# Mutating a nanobody against TusB

The target was the sulfurtransferase complex subunit TusB from Oceanospirillales.

Target sequence: MTTLHLILASSASGIAALPELTAPGDAILLASDGCYLFPEIPDSVPCYVLSQDAAVRGLSYPQDVRLIQDEEWLNLTLSFDNQVSWL

Starting nanobody, numbered sequentially along the chain: QVQLVESGGGSVQAGGSLRLSCAASGSISSIKVMGWFRQAPGKEREGVAALEVVIGLAYYADSVKGRFTVSLDNAKNTVYLQMNSLKPEDTALYYCAAAKRLLRYPLPAEDYDYWGQGTQVTVSA

Predicted structure:
């Protein structure tokens, strides 16, 4: 059973439990103010970022970060058993 | 329960091109990542390219960026490695691999579940 973790939280305290609640096969998607939290994301789990949300915030990431568009977001979401939002 | 069969290896002069194929069969619906690896004599196996199957994101080792391209034909369950501008240092046994889960780092070999037998690529000066 795999989970896509949608990170919407505006502070690191909102995702403090993320390392304990992620499992092999899960992925993390940063959106909205969650785009600021990349430094707090566990290094063991794939991390995606909504491109438009990062662009309007003036954020940039290392070259290996997975920036995706809305169409890719839909396909990514459908490939997981569950989605959990972190506010 | 996944079988991977590589083909397309051979000998070519420097500057030439080759296309490797990896046909996947068996329980392939579980595969999330396909990767290409290579091993030259006396060296560690190294990741060359990888492809996330669902959204089509590709990853490349720095040594091959701009020269190699990974792609997938879903209808044939076959991943390709197009290798252009080949150099003698590209000489190696090339392996196809598959993982059942998304990988944080898709170029290291340690999290891949299934492996092919390999196909030899030899690039002469």

All structures and mutational effects here came from computer predictions, not measurements.

## CDR3 and CDR2 at the target's surface

Round 1 made Leu102→Val + Pro108→Glu in CDR3. Leu102 had rested against target Phe80, while Pro108 had no lasting contact. In the presence of the pair, predicted binding appeared enhanced, and this became the template for further mutations. Val102 touched target Pro46 as well as Phe80, and the binder's Lys32 reached target Ser79. The shorter side chain may have fitted better, though Glu108, still without steady contact, could have helped indirectly.

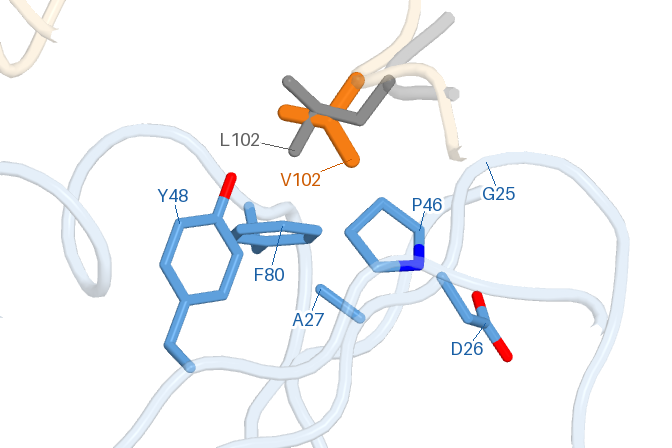
Leu102→Val near target Pro46, Tyr48 and Phe80, with the old side chain gray, the new one orange and target residues blue. Throughout, dashed lines are the polar contacts of just the one model drawn; the discussion ignores those that don't recur across predictions.

Round 2 tried Leu57→Met in CDR2, where leucine lay against target Arg66. What this did, basically, was leave predicted binding as it was, so the template stayed. Methionine made the same contact, suggesting that either greasy side chain could cover the arginine.

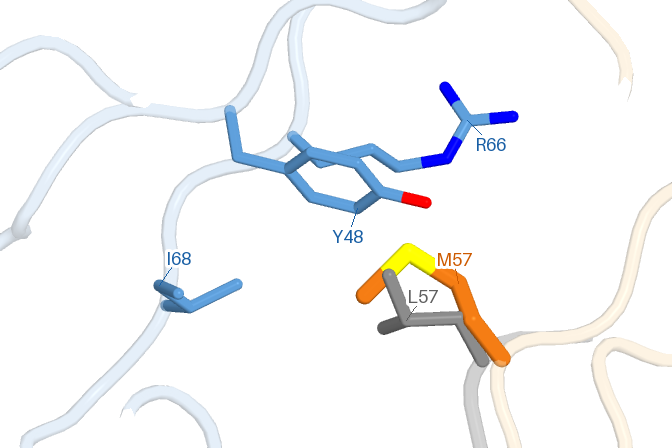
Leu57→Met beside target Tyr48, Arg66 and Ile68.

Round 3 was Val54→Ala, at a CDR2 residue touching the target's helical Asn75 and Ser79. In this variant, modelled recognition was intact, and the template was unchanged. Alanine only grazed those residues, and the binder's Lys32 left Ser79, so these contacts apparently contributed little.

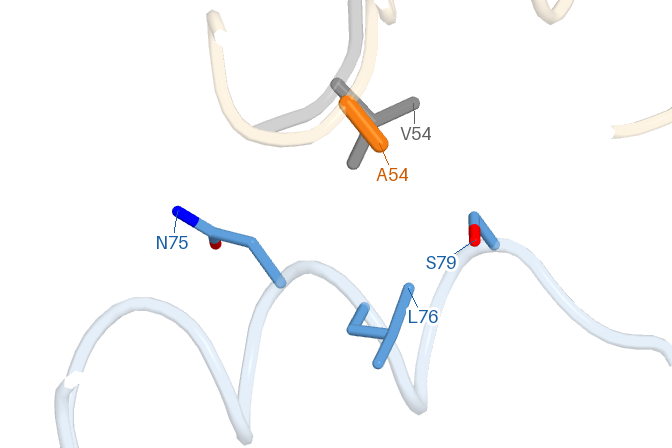
Val54→Ala beside target Asn75, Leu76 and Ser79.

Round 4 tested Ile55→Leu next door, where isoleucine nestled among target Tyr48, Glu72, Asn75 and Leu76. With this mutation made, expected binding stayed put, as did the template. Leucine kept all but Asn75, and the binder's Arg104 lost its backbone hydrogen bond to target Arg66. The patch seemed to accept either aliphatic shape.

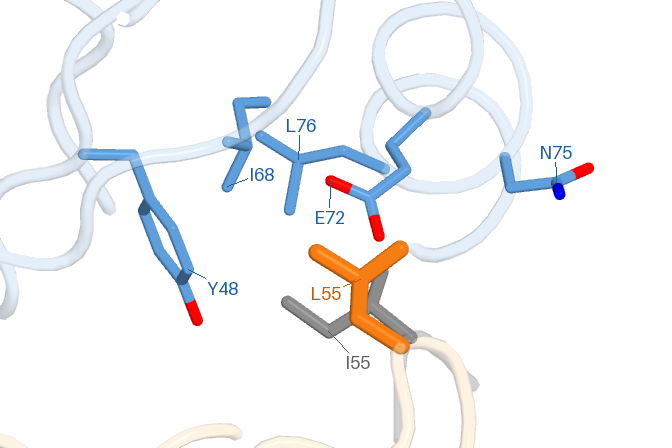
Ile55→Leu among target Tyr48, Glu72, Asn75 and Leu76.

## CDR3 and the target loop from Asp43 to Pro46

Round 5 made Arg104→Tyr. Arginine ran along target Asp43, Ser44, Val45 and Pro46, hydrogen bonding to the Asp43 backbone. Its own backbone bonded to target Arg66, although their positive charges sat close together. With tyrosine present, predicted binding appeared diminished, and the mutation was dropped. Tyr104 kept the loop contacts but lost the Arg66 bond, while the binder's Lys32 bonded to the target's Ser79 backbone. A stiff, bulky ring may have suited this site poorly.

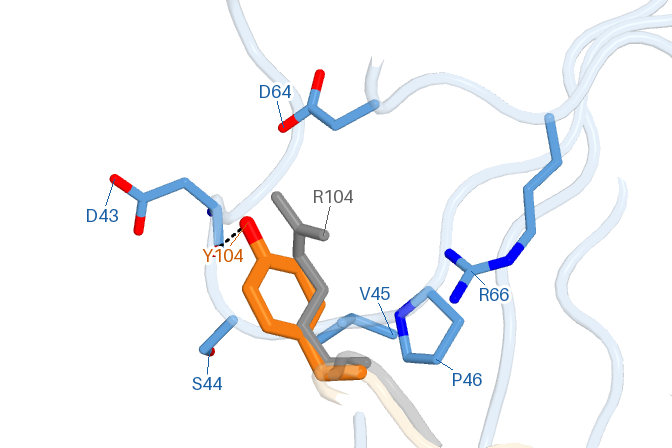
Arg104→Tyr beside target Asp43, Ser44, Val45, Pro46 and Arg66.

Round 6 combined Val54→Ala + Leu57→Met + Arg104→Lys, at residues touching the target's helix, Arg66 and the Asp43 loop, respectively. What the trio did was boost predicted binding, and it became the template. Ala54 skimmed the helix and Met57 covered Arg66. Lys104 formed a salt bridge with Asp43 and kept the backbone bond to Arg66, without the close approach of like charges. Since the other mutations had been neutral alone, lysine was the likeliest contributor, but it was never tested by itself.

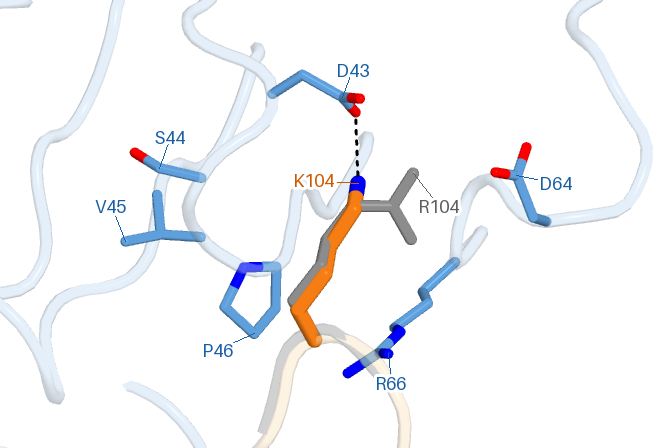
Arg104→Lys near target Asp43, Pro46, Asp64 and Arg66.

Round 7 tried Lys104→Tyr, replacing the salt bridge partner of target Asp43. In this variant, computed recognition was poorer, so lysine stayed. Tyrosine lost the salt bridge but lay along the loop, bonded to the Asp43 backbone and this time retained the Arg66 bond. That pointed to the side chain itself, perhaps its bulk, as the problem in both tyrosine variants.

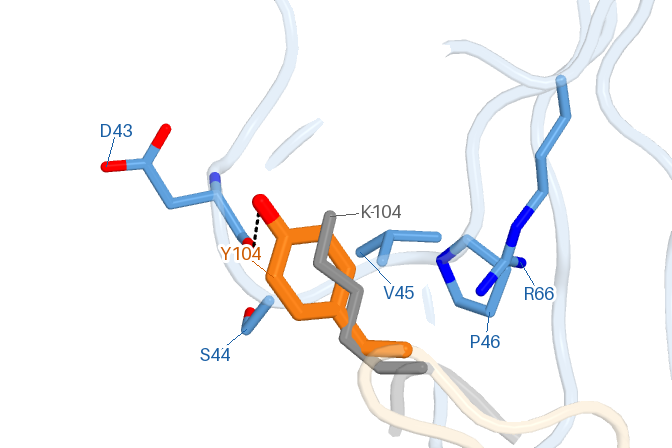
Lys104→Tyr beside target Asp43, Ser44, Val45, Pro46 and Arg66.

## Around target Tyr48, Arg66 and the helix

Round 8 made Ile55→Tyr + Tyr59→Ser + Leu103→Gly. Ile55 touched target Tyr48, Glu72 and Leu76, Tyr59 leaned on and hydrogen bonded to target Arg66, and Leu103 bonded to Arg66 through its backbone. With these made, expected binding went down, and the template was kept. The binder shifted on the target. Tyr55 left Glu72 and bonded to target Ser79, Ser59 scarcely reached Arg66, and Gly103 kept the backbone bond. Extra bulk at 55, lost cover at 59 or a floppier CDR3 could each have been responsible.

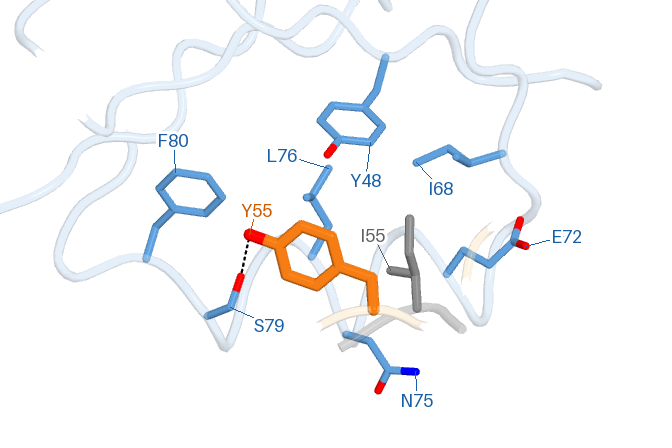
Ile55→Tyr among target Tyr48, Glu72, Leu76 and Ser79.

Round 9 paired Lys32→Met + Ala54→Gly. Lys32, in CDR1, touched target Ser79, and Ala54 brushed target Asn75 and Ser79. In their presence, predicted binding appeared greatly diminished, and neither was kept. Met32 touched Ser79 and target Phe80, while Gly54 barely reached Asn75. The contacts did not explain so large a drop, though losing the charge or loosening CDR2 might have mattered.

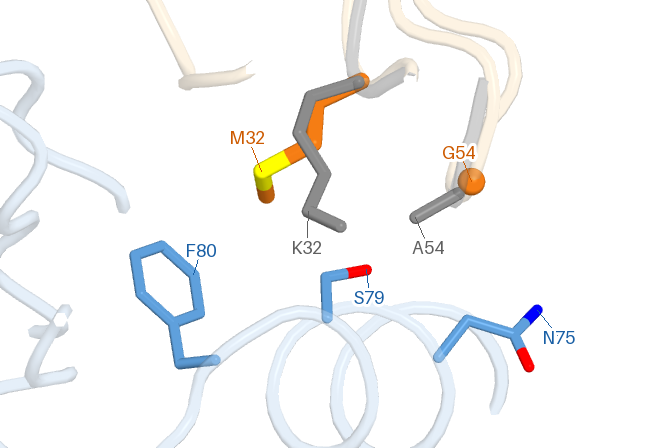
Lys32→Met + Ala54→Gly near target Asn75, Ser79 and Phe80.

Round 10 was Glu52→Gln + Tyr59→Gly in CDR2. Glu52 hydrogen bonded to target Tyr48 and formed a salt bridge with target Arg66, which Tyr59 also held. What this did, basically, was cut predicted binding sharply, so the template stood. The binder could no longer be placed reliably on the target. Removing both the countercharge and the ring probably left Arg66 poorly held, but their shares could not be separated.

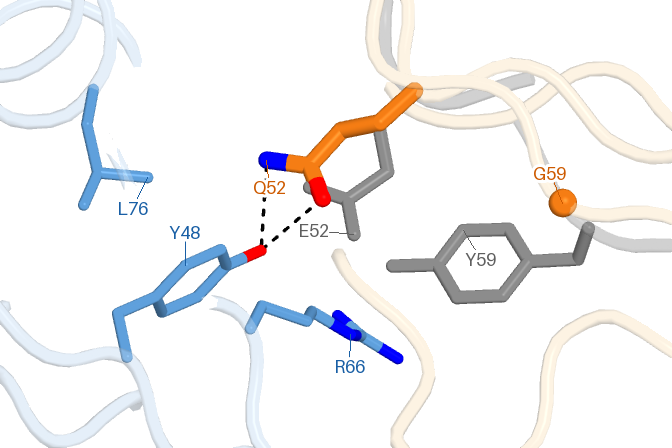
Glu52→Gln + Tyr59→Gly near target Tyr48, Arg66 and Leu76.

## CDR3 residues 101 to 104

Round 11 made Leu103→Trp + Lys104→Arg. Both old residues bonded to target Arg66 through their backbones, and Lys104 paired with target Asp43. In this variant, modelled recognition was poorer, and it was set aside. The backbone bonds survived and Arg104 paired with target Asp64 instead, but the binder's Val102 lost target Phe80. The larger side chains may have nudged CDR3 out of position.

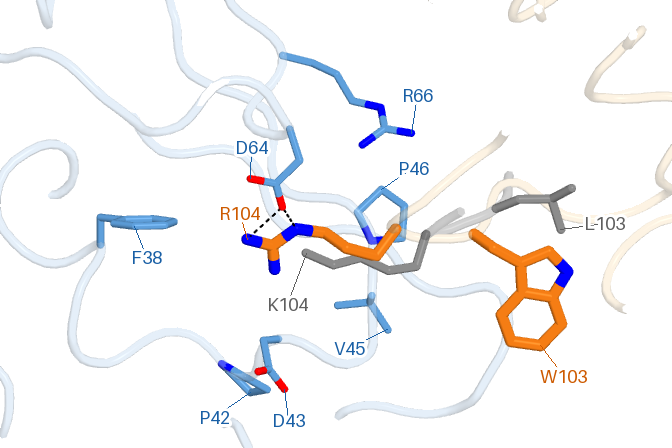
Leu103→Trp + Lys104→Arg near target Asp43, Pro46, Asp64 and Arg66.

Round 12 tried Val102→Leu + Leu103→Trp. Val102 sat against target Pro46 and Phe80, next to Leu103's backbone bond with target Arg66. Once these were made, expected binding went down steeply, and the template stayed. Leu102 traded Phe80 for target Tyr48, while Trp103 kept the bond and reached target Pro24. Despite the new contacts, enlarging both neighbors plausibly crowded the loop.

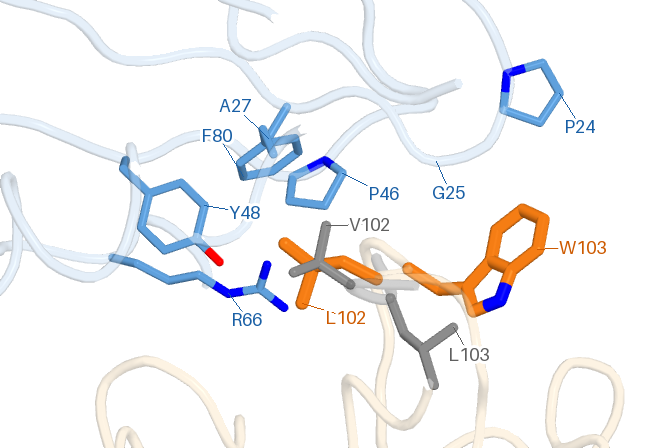
Val102→Leu + Leu103→Trp near target Pro24, Pro46, Tyr48 and Phe80.

Round 13 combined Ile55→Val + Arg101→Leu + Lys104→Val. Ile55 lay on the target's Tyr48 and helix, Arg101 touched target Gly25, and Lys104 paired with target Asp43. In their presence, predicted binding appeared unaffected, and the template was retained. Val55 exchanged Tyr48 for target Ile68, Leu101 still met Gly25, and Val104 lay on target Ser44, Val45 and Pro46 with its Arg66 backbone bond intact. The binder's Val102 moved from target Phe80 to Tyr48. Unless the effects cancelled out, neither positive charge was essential.

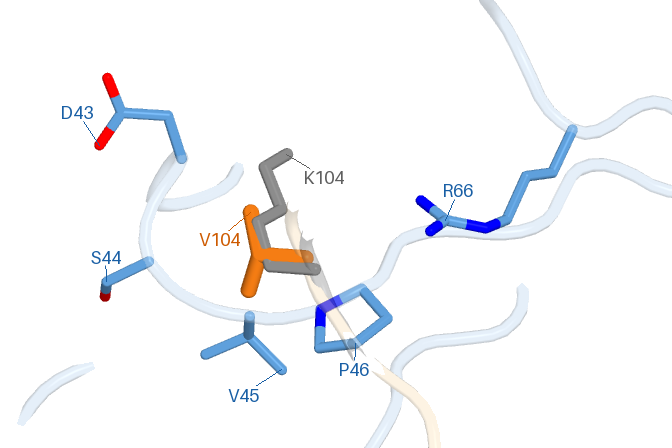
Lys104→Val beside target Asp43, Ser44, Val45, Pro46 and Arg66.

Round 14 was Arg101→Tyr + Val102→Pro + Leu103→Trp, at residues contacting the target's Gly25, its Pro46 and Phe80, and its Arg66, respectively. What these did was greatly reduce predicted binding, so none carried forward. Tyr101 added target Thr2 and Trp103 kept the backbone bond, but Pro102 only grazed its surroundings. Lost packing at 102 was a plausible cause, alongside the constraint of proline and the bulk of tryptophan.

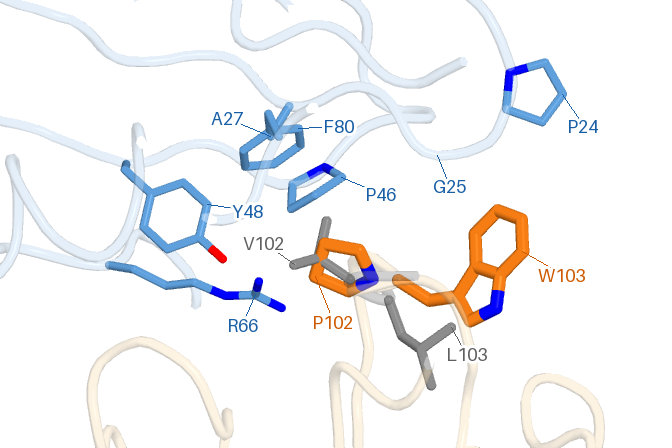
Val102→Pro + Leu103→Trp near target Gly25, Pro46, Tyr48, Arg66 and Phe80.

## The neighborhood of target Asp64 and Arg66

Round 15 tested Tyr59→His, where tyrosine both lay against target Arg66 and hydrogen bonded to it. In this variant, computed recognition was better, and it became the template. Histidine kept the packing without the hydrogen bond. Elsewhere on the binder, Glu52 settled against Arg66, Ile55 reached target Asn75, Lys32 bonded to the target's Ser79 backbone, and Lys104 switched from target Asp43 to Asp64. The smaller ring may have let the whole interface sit more comfortably.

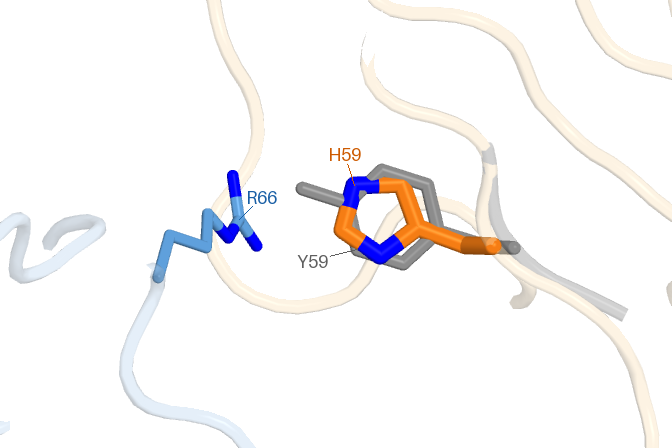
Tyr59→His beside target Arg66.

Round 16 made Arg101→Glu + Leu103→Trp + Lys104→Arg. Arg101 touched target Gly25, Leu103 bonded to target Arg66 through its backbone, and Lys104 paired with target Asp64. With these made, expected binding went down, and the template stayed. Glu101 kept Gly25, Trp103 reached target Pro24, and Arg104 kept the salt bridge while adding target Asp43. As in round 11, the binder's Val102 lost target Phe80, again hinting at crowding, though the charge reversal could also have contributed.

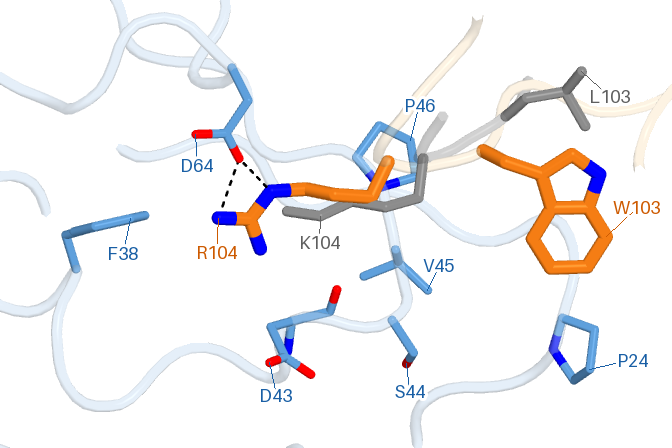
Leu103→Trp + Lys104→Arg near target Pro24, Asp43, Pro46 and Asp64.

## The interface as a whole

The best design came from round 15 and carried Val54→Ala + Leu57→Met + Tyr59→His + Leu102→Val + Arg104→Lys + Pro108→Glu. It was predicted to bind far better than the starting nanobody, with a confidently modelled interface.

Final sequence: QVQLVESGGGSVQAGGSLRLSCAASGSISSIKVMGWFRQAPGKEREGVAALEVAIGMAHYADSVKGRFTVSLDNAKNTVYLQMNSLKPEDTALYYCAAAKRVLKYPLEAEDYDYWGQGTQVTVSA

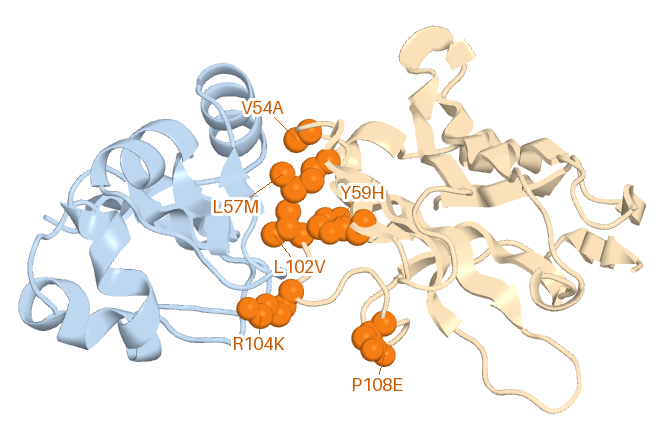
The final complex, with the target pale blue, the binder pale orange and side chains that differ from the start as orange spheres.

The predictions favored a binder built around target Arg66. That meant an acid at binder position 52, also bonding to target Tyr48, methionine or leucine at 57, a ring at 59 (histidine over tyrosine), and backbone hydrogen bonds from 103 and 104. They also favored an aliphatic residue at 55 against the target's helix and compact valine at 102 against target Pro46 and Phe80. Lysine at 104, within reach of target Asp43 or Asp64, featured in the best designs, although valine was tolerated in combination. Alanine sufficed at 54, and the best design kept Lys32 by target Ser79.

The clearest thing to avoid was tyrosine at 104. Every variant with tryptophan at 103, or with glycine at 54, 59 or 103, was also predicted to bind worse, as were those with Met32, Gln52, Tyr55, Ser59 or Pro102, but these always came with other mutations. Overall, the predictions favored modest side chains that kept Arg66 surrounded over bulky ones that merely added contacts.